The target was an MchS3 family protein from Serratia.

Target sequence: MELTMRILKLLIPFLILHSSFLKAAENTEYEILKKTSFFSLGMNGFAGKISDGEMAYNAILNKNNSKDIFIRLAKDEKATPEAKLYAACGLIKLSYREMDPLFLPYKKNKITLLKGDVLRRVSFYDEYTLVLKHGCE

Starting minibinder: SVTATRIAPDRIRVTVGDRTIEGPLVPDKNPAPSENPKAERARASDGDLGVVVLVDPSEDDPDEEDAFVYVTEDGKETEYVVLLQN

Modelled complex:
């Protein structure tokens, strides 16, 4: 067996393992955000901390494929409505334009907002329209 | 584990593991347009334990209430949704 054939055979499994590791790291932030129960931006609560959901959102937003990830999150039936509002925020920041086909299916869902030390449970549609008007800053 | 119990019409008790914290449960005087007008709120702290609570009528059963609980303990923040006990 030639040396070049042996090296190539070893490199292929090694490259596959590296791709799986990168997908596992990406899936970690996605899984955290997908399950978030509260929507918050900025420092909130008693400790004034950024939530785990927002940290996952920011990590995804910084990826080269962030737009594709947020589109996937918007379509994910297992994602919370709060996670979908984060996806709307990300897509607006990325100048994505076809928002309504992704998000109007959830307009009657309720979401839980944390702002400061106050929780509110409001319609997804009301917050989504604010995202369209003002973004998520 | 987290539990939330209405112990009086205007008071809530929250358990976080072995710790218990109580506070007044008050309505919102200025609810957002899509909020339930019967929503009630509490906040309480004791040392490193803090809780922020929203009590809302259940979407699945109008005779029941859900408690949305944001817990801060030892600098870590955790979210819970539980059925409010009476």
């Amino acid at each position: 067996m030639e040396l070049t054939m042996r090296i190539l055979k070893l490199l292929i499994p090694f490259l596959i393992l590296h791709s799986s590791f990168l997908k596992a790291a990406e899936n970690t932030e996605y899984e955290i955000l997908k399950k978030t129960s509260f929507f918050s931006l900025g420092m909130n609560g008693f400790a004034g901390k950024i939530s785990d959901g927002e940290m996952a959102y920011n990590a995804i937003l910084n990826k080269n494929n962030s737009k594709d990830i947020f589109i996937r999150l918007a379509k994910d039936e297992k994602a919370t409505p709060e996670a979908k509002l984060y996806a709307a925020c990300g897509l607006i920041k990325l100048s994505y334009r076809e928002m309504d086909p992704l998000f109007l299916p959830y307009k009657k869902n309720k979401i839980t907002l944390l702002k400061g030390d106050v929780l509110r449970r409001v319609s997804f549609y009301d917050e989504y329209t604010l995202v369209l008007k003002h973004g998520c800053e | 584990s987290v539990t939330a119990t209405r112990i009086a019409p205007d008071r809530i008790r929250v358990t976080v593991g072995d710790r218990t914290i109580e506070g007044p449960l008050v309505p919102d005087k200025n609810p957002a347009p899509s909020e339930n007008p019967k929503a009630e709120r509490a906040r309480a702290s004791d040392g490193d334990l803090g809780v922020v609570v929203l009590v809302d009528p259940s979407e699945d059963d109008p005779d029941e209430e859900d408690a949305f609980v944001y817990v801060t303990e030892d600098g870590k923040e955790t979210e819970y949704v539980v059925l409010l006990q009476n």

Nothing was measured in the lab; every structure and every outcome was a computed prediction.

The first mutant combined Asp28→Tyr, Asn36→Trp and Arg41→Phe in the binder, for a large predicted loss against the start. Asp28 had formed a salt bridge with target Arg120, and Asn36 had grazed target Arg121. Arg41 had rested on target Val118 and hydrogen-bonded to the neighbouring Leu119 backbone. With three new aromatics the binder could not be placed reliably, so the damage could not be traced to any one.

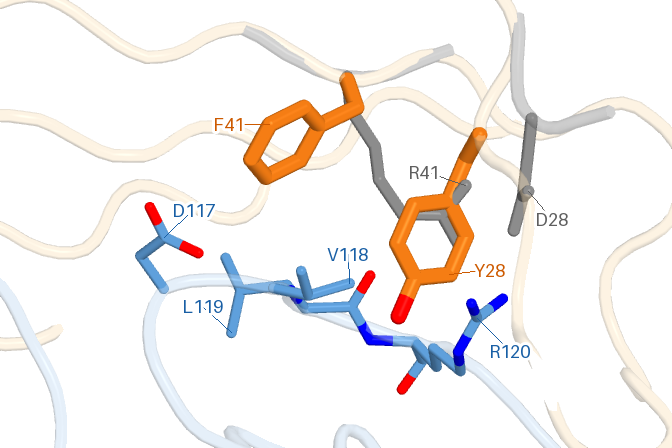
Arg41→Phe and Asp28→Tyr laid onto the earlier pose, with old side chains gray, new ones orange, and target Asp117 to Arg120 blue. Dashes in these pictures mark polar contacts in a single prediction; only those that persist from model to model count as bonds in the text.

With Asn30→Tyr alone, computed binding went down sharply. The binder's asparagine sat in a loop and only brushed target Arg120, so its contacts did not explain the result. Perhaps the loop had no room for a ring, but the mutant gave no dependable pose in which to check.

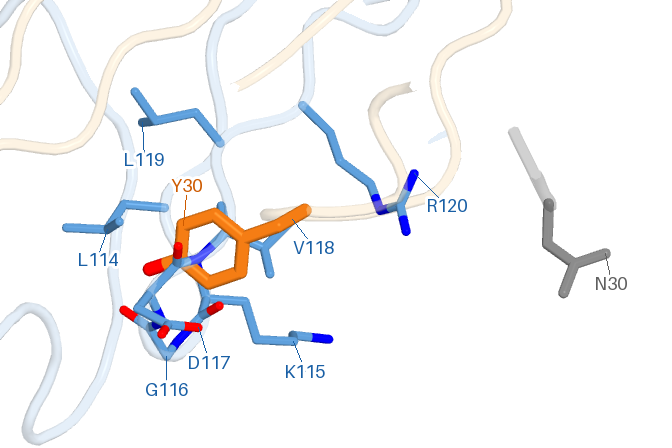
Asn30→Tyr laid onto the earlier pose, beside target Leu114 to Arg120.

Glu35→Ala, Glu59→Asp and Glu77→Met together made the modelled interface deteriorate badly. In the binder's loops, Glu35 and Glu59 had paired with target Arg120 and Arg121 respectively, while Glu77, on strand 7, had lain against target Lys49. Removing two acids and shortening a third plausibly spoiled the match to these basic residues, although the mutant's placement was too uncertain to show it.

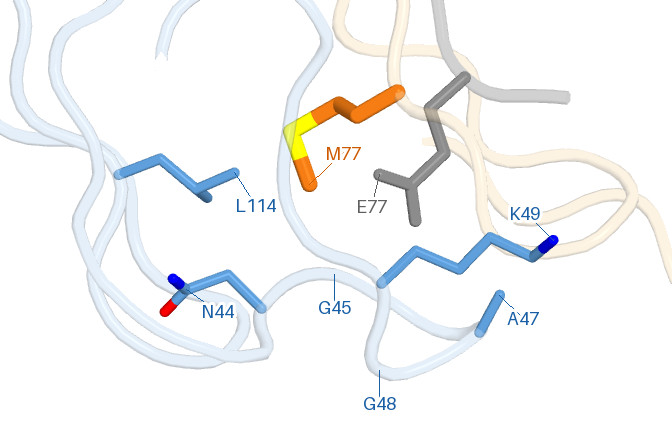
Glu77→Met overlaid on the earlier pose, near target Ala47, Gly48 and Lys49.

A mutant carrying Ser34→Asp, Glu35→Ser and Arg41→His gave a predicted loss. Binder Asp34 still held the backbone of target Ser123, but it put a negative charge beside target Asp126, where serine had made a hydrogen bond. Ser35 gave up the salt bridge to target Arg120 and the packing against Val122, while His41 preserved the bond to the target's Leu119 backbone. The two loop mutations looked the likelier causes, though neither was isolated.

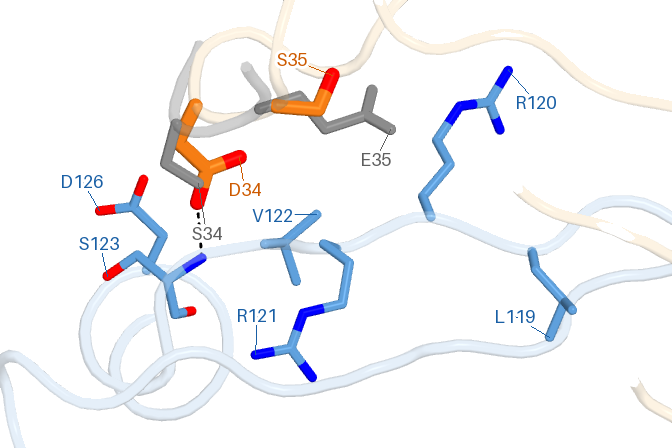
Ser34→Asp and Glu35→Ser, with target Arg120, Val122, Ser123 and Asp126.

Next came Arg41→Phe, Asp56→Gly and Glu59→Arg, and computed binding fell steeply. The binder's Glu59 had been salt-bridged to target Arg121, which Asp56 only skimmed. Reversing that charge could have brought repulsion, glycine could have loosened strand 5, and phenylalanine could have fitted poorly beside target Val118. Without a trustworthy pose, these remained guesses.

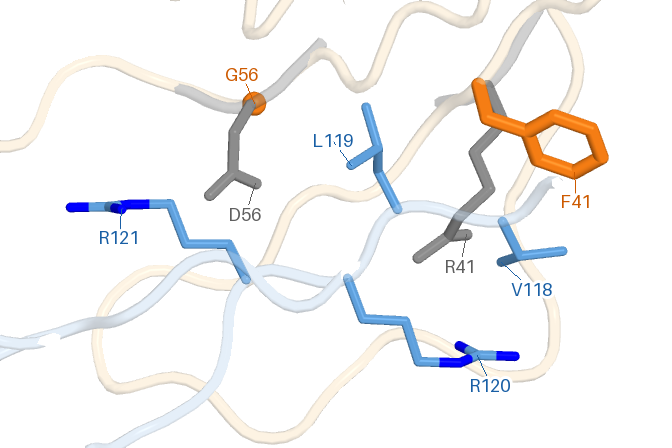
Arg41→Phe and Asp56→Gly superposed on the earlier pose, alongside target Val118 to Arg121.

Pairing Val52→Lys with Glu79→Gly produced a large predicted loss. Binder Val52 had nestled against target Phe46, Asp117 and Leu119, and Glu79 had hydrogen-bonded to the target backbone at Ser37 and Phe38. No convincing complex emerged. A charge in a largely greasy site may have been costly, as may a glycine in strand 7.

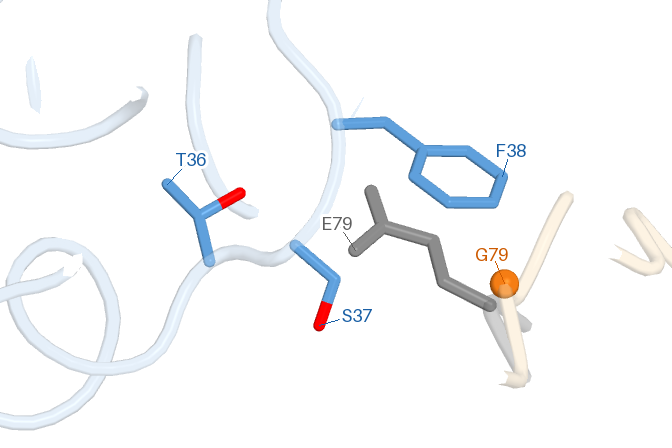
Glu79→Gly laid onto the earlier pose, next to target Thr36, Ser37 and Phe38.

Under Glu35→Gln, Arg41→Phe and Arg43→Val, the modelled interface deteriorated. Binder Gln35 still touched target Arg120, and Val43 still touched target Phe46 and Asp117, but both had lost their salt bridges. Phe41 found no stable partner, forfeiting the contacts with target Val118 and Leu119. Binder Val52 also slipped off target Phe46, so the cost may have been spread over several sites.

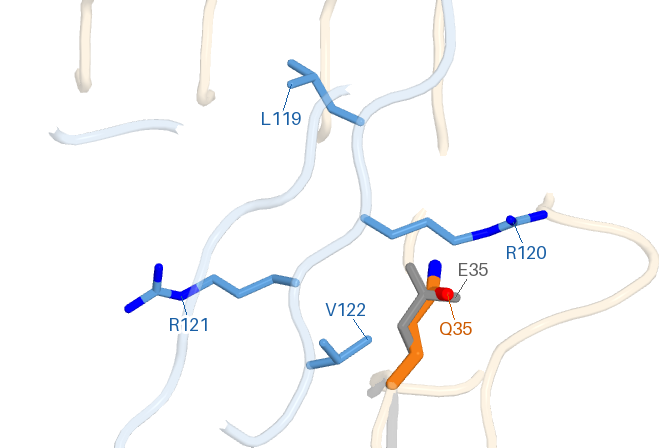
Glu35→Gln, with target Leu119 to Val122.

The combination of Pro31→Ile, Arg41→Ile and Ser45→Val sent computed binding far down. Binder Pro31 had only glanced off target Arg120, whereas Arg41 and Ser45, on strand 4, had met target Val118 and Phe46 respectively. Proline may have helped shape its loop, but the mutant's position was too doubtful to separate the effects. The starting design remained the incumbent.

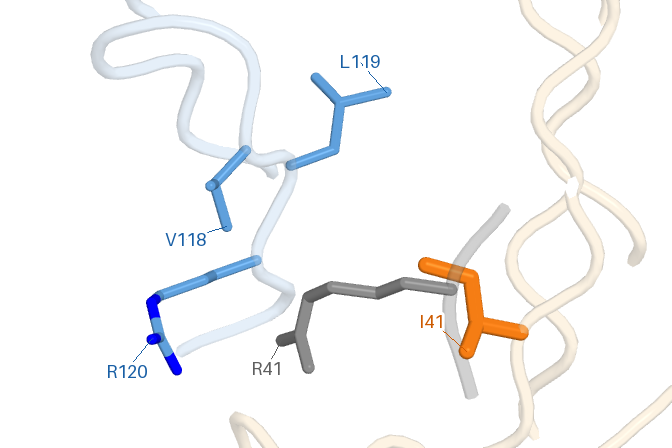
Arg41→Ile, with target Val118, Leu119 and Arg120.

Arg41→His with Tyr70→Leu gave a predicted gain. Binder His41 kept both the packing against target Val118 and the bond to the Leu119 backbone, without holding arginine's positive charge near target Arg120. On strand 6, Leu70 covered target Phe38 and Leu114 as tyrosine had, and binder Val52 now reached target Val118, although Phe68 let go of target Phe38 and Thr112. Less repulsion or a neater hydrophobic fit could have accounted for it; His41 had also appeared in a losing mutant, so neither mutation earned sole credit. Both were carried forward in the new incumbent.

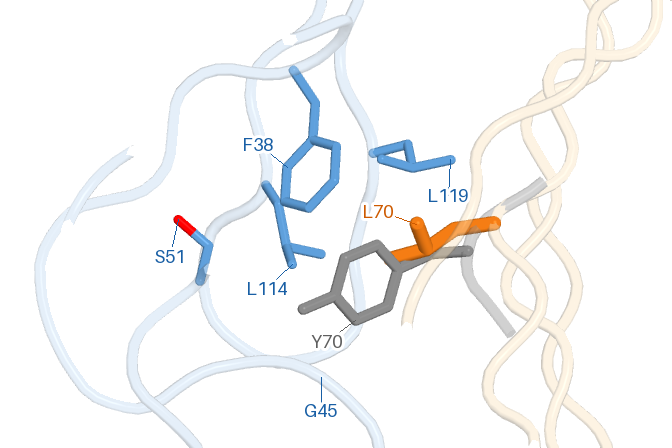
Tyr70→Leu, with target Phe38, Leu114 and Leu119.

On that background, Val52→Ile improved the modelled interface. From binder strand 5, isoleucine retained valine's contacts with target Phe46, Asp117, Val118 and Leu119 and extended to Gly45. Its extra carbon probably filled the site better while preserving the branched shape that suits a strand. Elsewhere, binder Glu77 picked up target Ala47, and Gly75 lost a backbone hydrogen bond to target Lys49. This mutant became the incumbent.

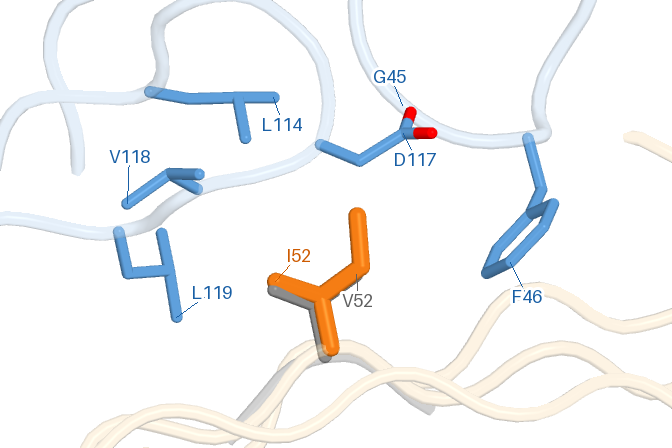
Val52→Ile among target Gly45, Phe46, Asp117, Val118 and Leu119.

Adding Asn36→Trp and Glu59→Gln led to a large predicted loss. Both binder positions had been marginal in the incumbent. Trp36 now lay against target Lys110, Val122 and Ser123, and Gln59 against Lys110, but the binder had shifted. Its Ser34 came away from target Ser123, and its Asp28 from target Arg120. The new packing apparently did not repay what the shift cost.

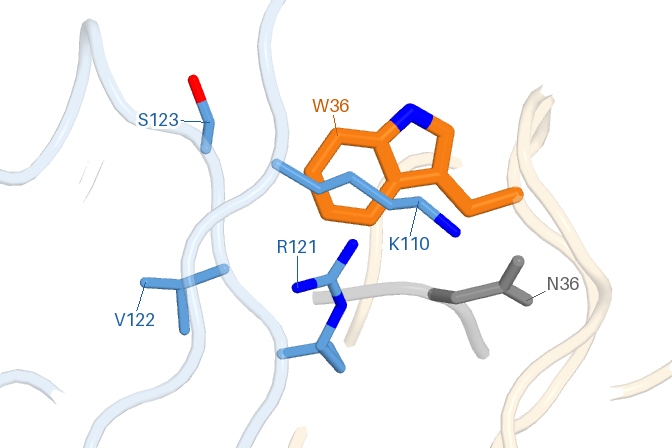
Asn36→Trp, with the old binder laid onto the new pose, near target Lys110, Val122 and Ser123.

When Asp28→Ala, Arg43→Phe and Leu70→Lys were made together, computed binding went down. Binder Ala28 lost the salt bridge to target Arg120, and Phe43 lost the one to target Asp117 while keeping its packing. Lys70 still lay on target Phe38 and Leu114, but brought a charge to that nonpolar patch. This mismatch, or the lack of a polar partner for Asp117, may have been responsible.

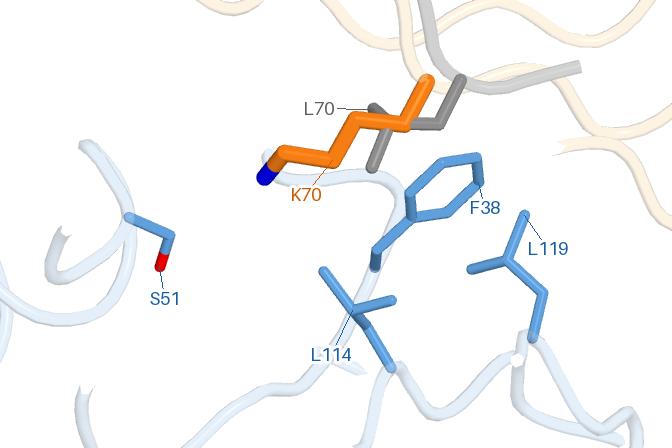
Leu70→Lys, with target Phe38, Ser51, Leu114 and Leu119.

With Asp28→Ser, Arg43→Ser and Glu79→Leu, computed binding went up. The same two salt bridges disappeared, so neither was indispensable. This time binder Ser43 hydrogen-bonded to target Asp117 while staying against Phe46. Leu79 traded a hydrogen bond to target Ser37 for packing that spanned Ser37 and Thr112, and binder Ser34 added hydrogen bonds to target Ser123 and Asp126. A compact polar partner and broader nonpolar contact could both have helped. All three mutations passed into the incumbent.

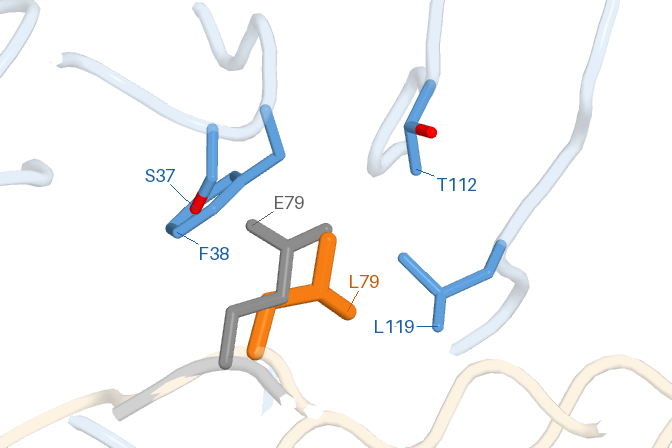
Glu79→Leu, with target Ser37, Phe38, Thr112 and Leu119.

Ser45→Trp and Thr72→Val came out as a predicted loss. Binder Trp45 touched target Phe46 as serine had, but Val72 no longer held target Phe46 and Ala47 as threonine did. Binder Ile52 also lost Phe46, and Glu77 moved from target Ala47 to Lys49. The bulky indole may have crowded this target loop, or the threonine hydroxyl may have mattered.

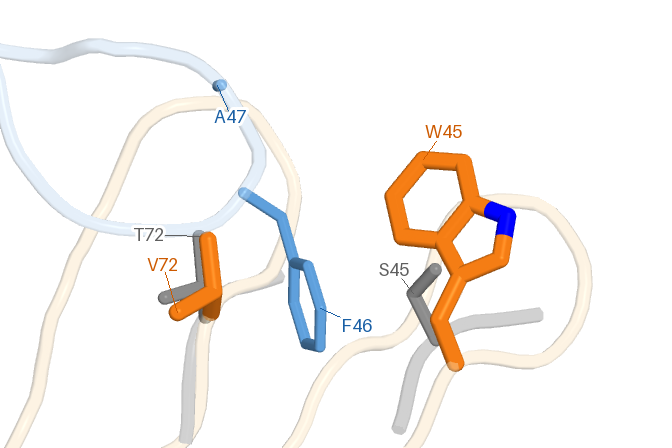
Thr72→Val and Ser45→Trp, beside target Phe46 and Ala47.

The single mutation Ser45→Glu left computed binding about level. Glutamate leaned on target Phe46 just as serine had and found no partner for its charge, while binder Ser34 dropped a hydrogen bond to target Ser123. The position seemed to tolerate a longer polar side chain without profiting from it, and the incumbent stood.

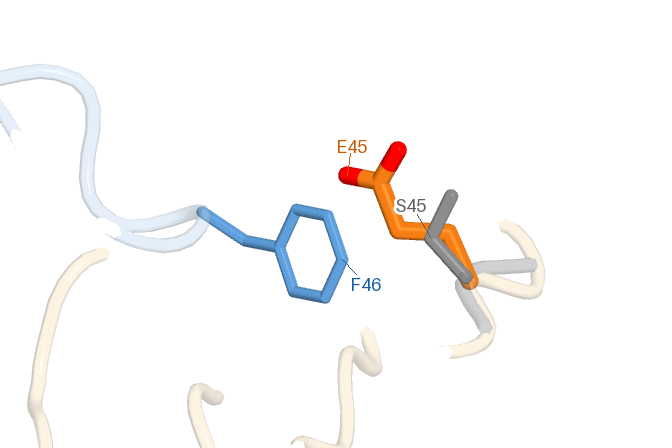
Ser45→Glu, beside target Phe46.

In the mutant with Ser34→Lys, Ile52→Val and Leu54→Phe, the modelled interface deteriorated severely. Binder Lys34 kept none of serine's hydrogen bonds to target Lys110, Ser123 and Asp126, and neighbouring Glu35 came off target Arg120 and Val122. Val52 and Phe54 touched the same target residues as their predecessors. Release of the loop was the most visible explanation, though the return to valine also undid an earlier gain.

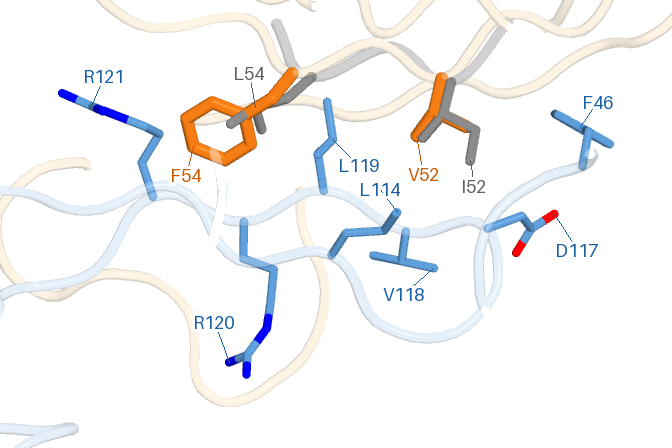
Ile52→Val and Leu54→Phe, with target Phe46, Leu114 and Asp117 to Arg121.

Ala44→Ile made essentially no difference to the modelled interface. Either side chain on binder strand 4 scarcely reached target Phe46, so the added bulk presumably had little to act on. Binder Lys29 gained a backbone hydrogen bond to target Arg120, while His41 lost its contacts and Ser34 shed a bond to target Ser123. The mutation was not kept.

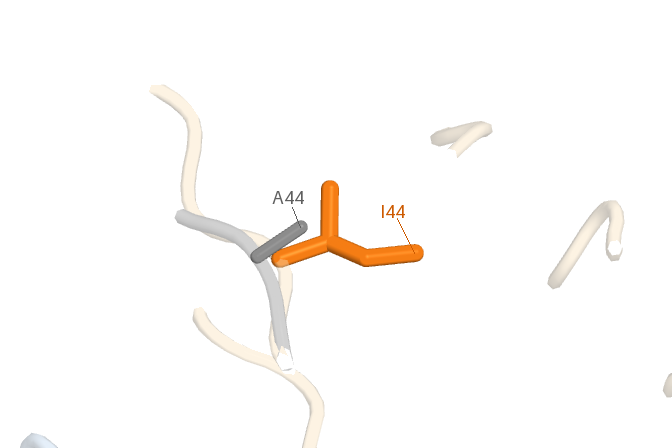
Ala44→Ile, with no target residue near enough to be drawn.

For Leu54→Lys, the prediction was neither a gain nor a loss. Binder Leu54 had lain along target Leu119, Arg120 and Arg121; lysine kept only Leu119 but added a hydrogen bond to its backbone, as binder His41 lost its own. Binder Lys29 and Asp56 picked up target Arg120 and Arg121 respectively. These exchanges appeared to cancel, and leucine stayed.

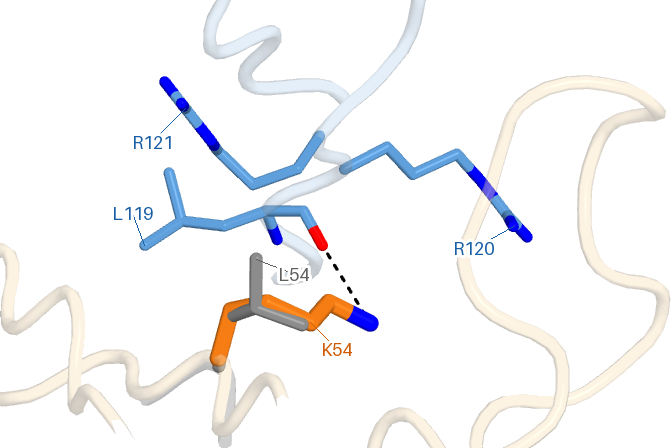
Leu54→Lys, with target Leu119, Arg120 and Arg121.

The best design overall was therefore the incumbent carrying Asp28→Ser, Arg41→His, Arg43→Ser, Val52→Ile, Tyr70→Leu and Glu79→Leu. It showed a large predicted gain over the start, and its interface was modelled with confidence.

Final sequence: SVTATRIAPDRIRVTVGDRTIEGPLVPSKNPAPSENPKAEHASASDGDLGVIVLVDPSEDDPDEEDAFVLVTEDGKETLYVVLLQN

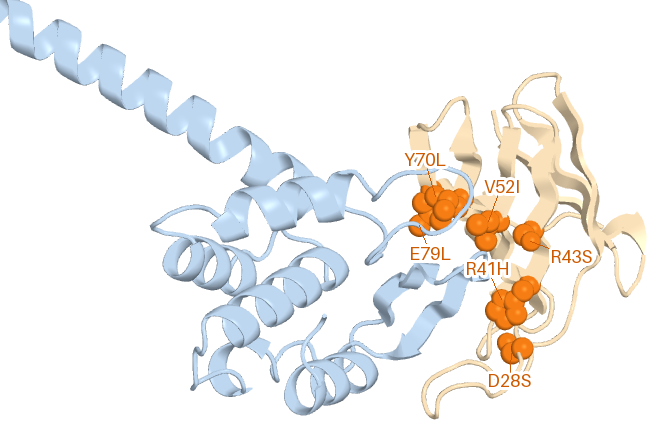
The whole final complex, with the target pale blue, the binder pale orange and side chains that differ from the start as orange spheres.

The predictions favored a binder sheet that offered medium-sized aliphatic side chains to the target's exposed nonpolar surface. Ile52, against target Phe46, Val118 and Leu119, was the only mutation to give a gain by itself. Leu70 on target Phe38 and Leu114, and Leu79 on target Ser37 and Thr112, each arrived with other mutations. So did the compact polar residues that replaced arginines: His41 at the target's Leu119 backbone and Ser43 at its Asp117. In the binder's loop, the favored designs kept Ser34 bonded to target Ser123 and Asp126, and an acidic Glu35 facing target Arg120. They also kept Thr72 beside target Phe46 and Ala47.

There was room for Ile44, Glu45 or Lys54 in the binder, and the salt bridge from Asp28 could be spared. The predictions went against tyrosine at binder position 30 and, on the evidence of combined mutants only, against charges at 34, 52 or 70, removal of the acid at 35, tryptophan at 36 or 45, and phenylalanine or isoleucine at 41.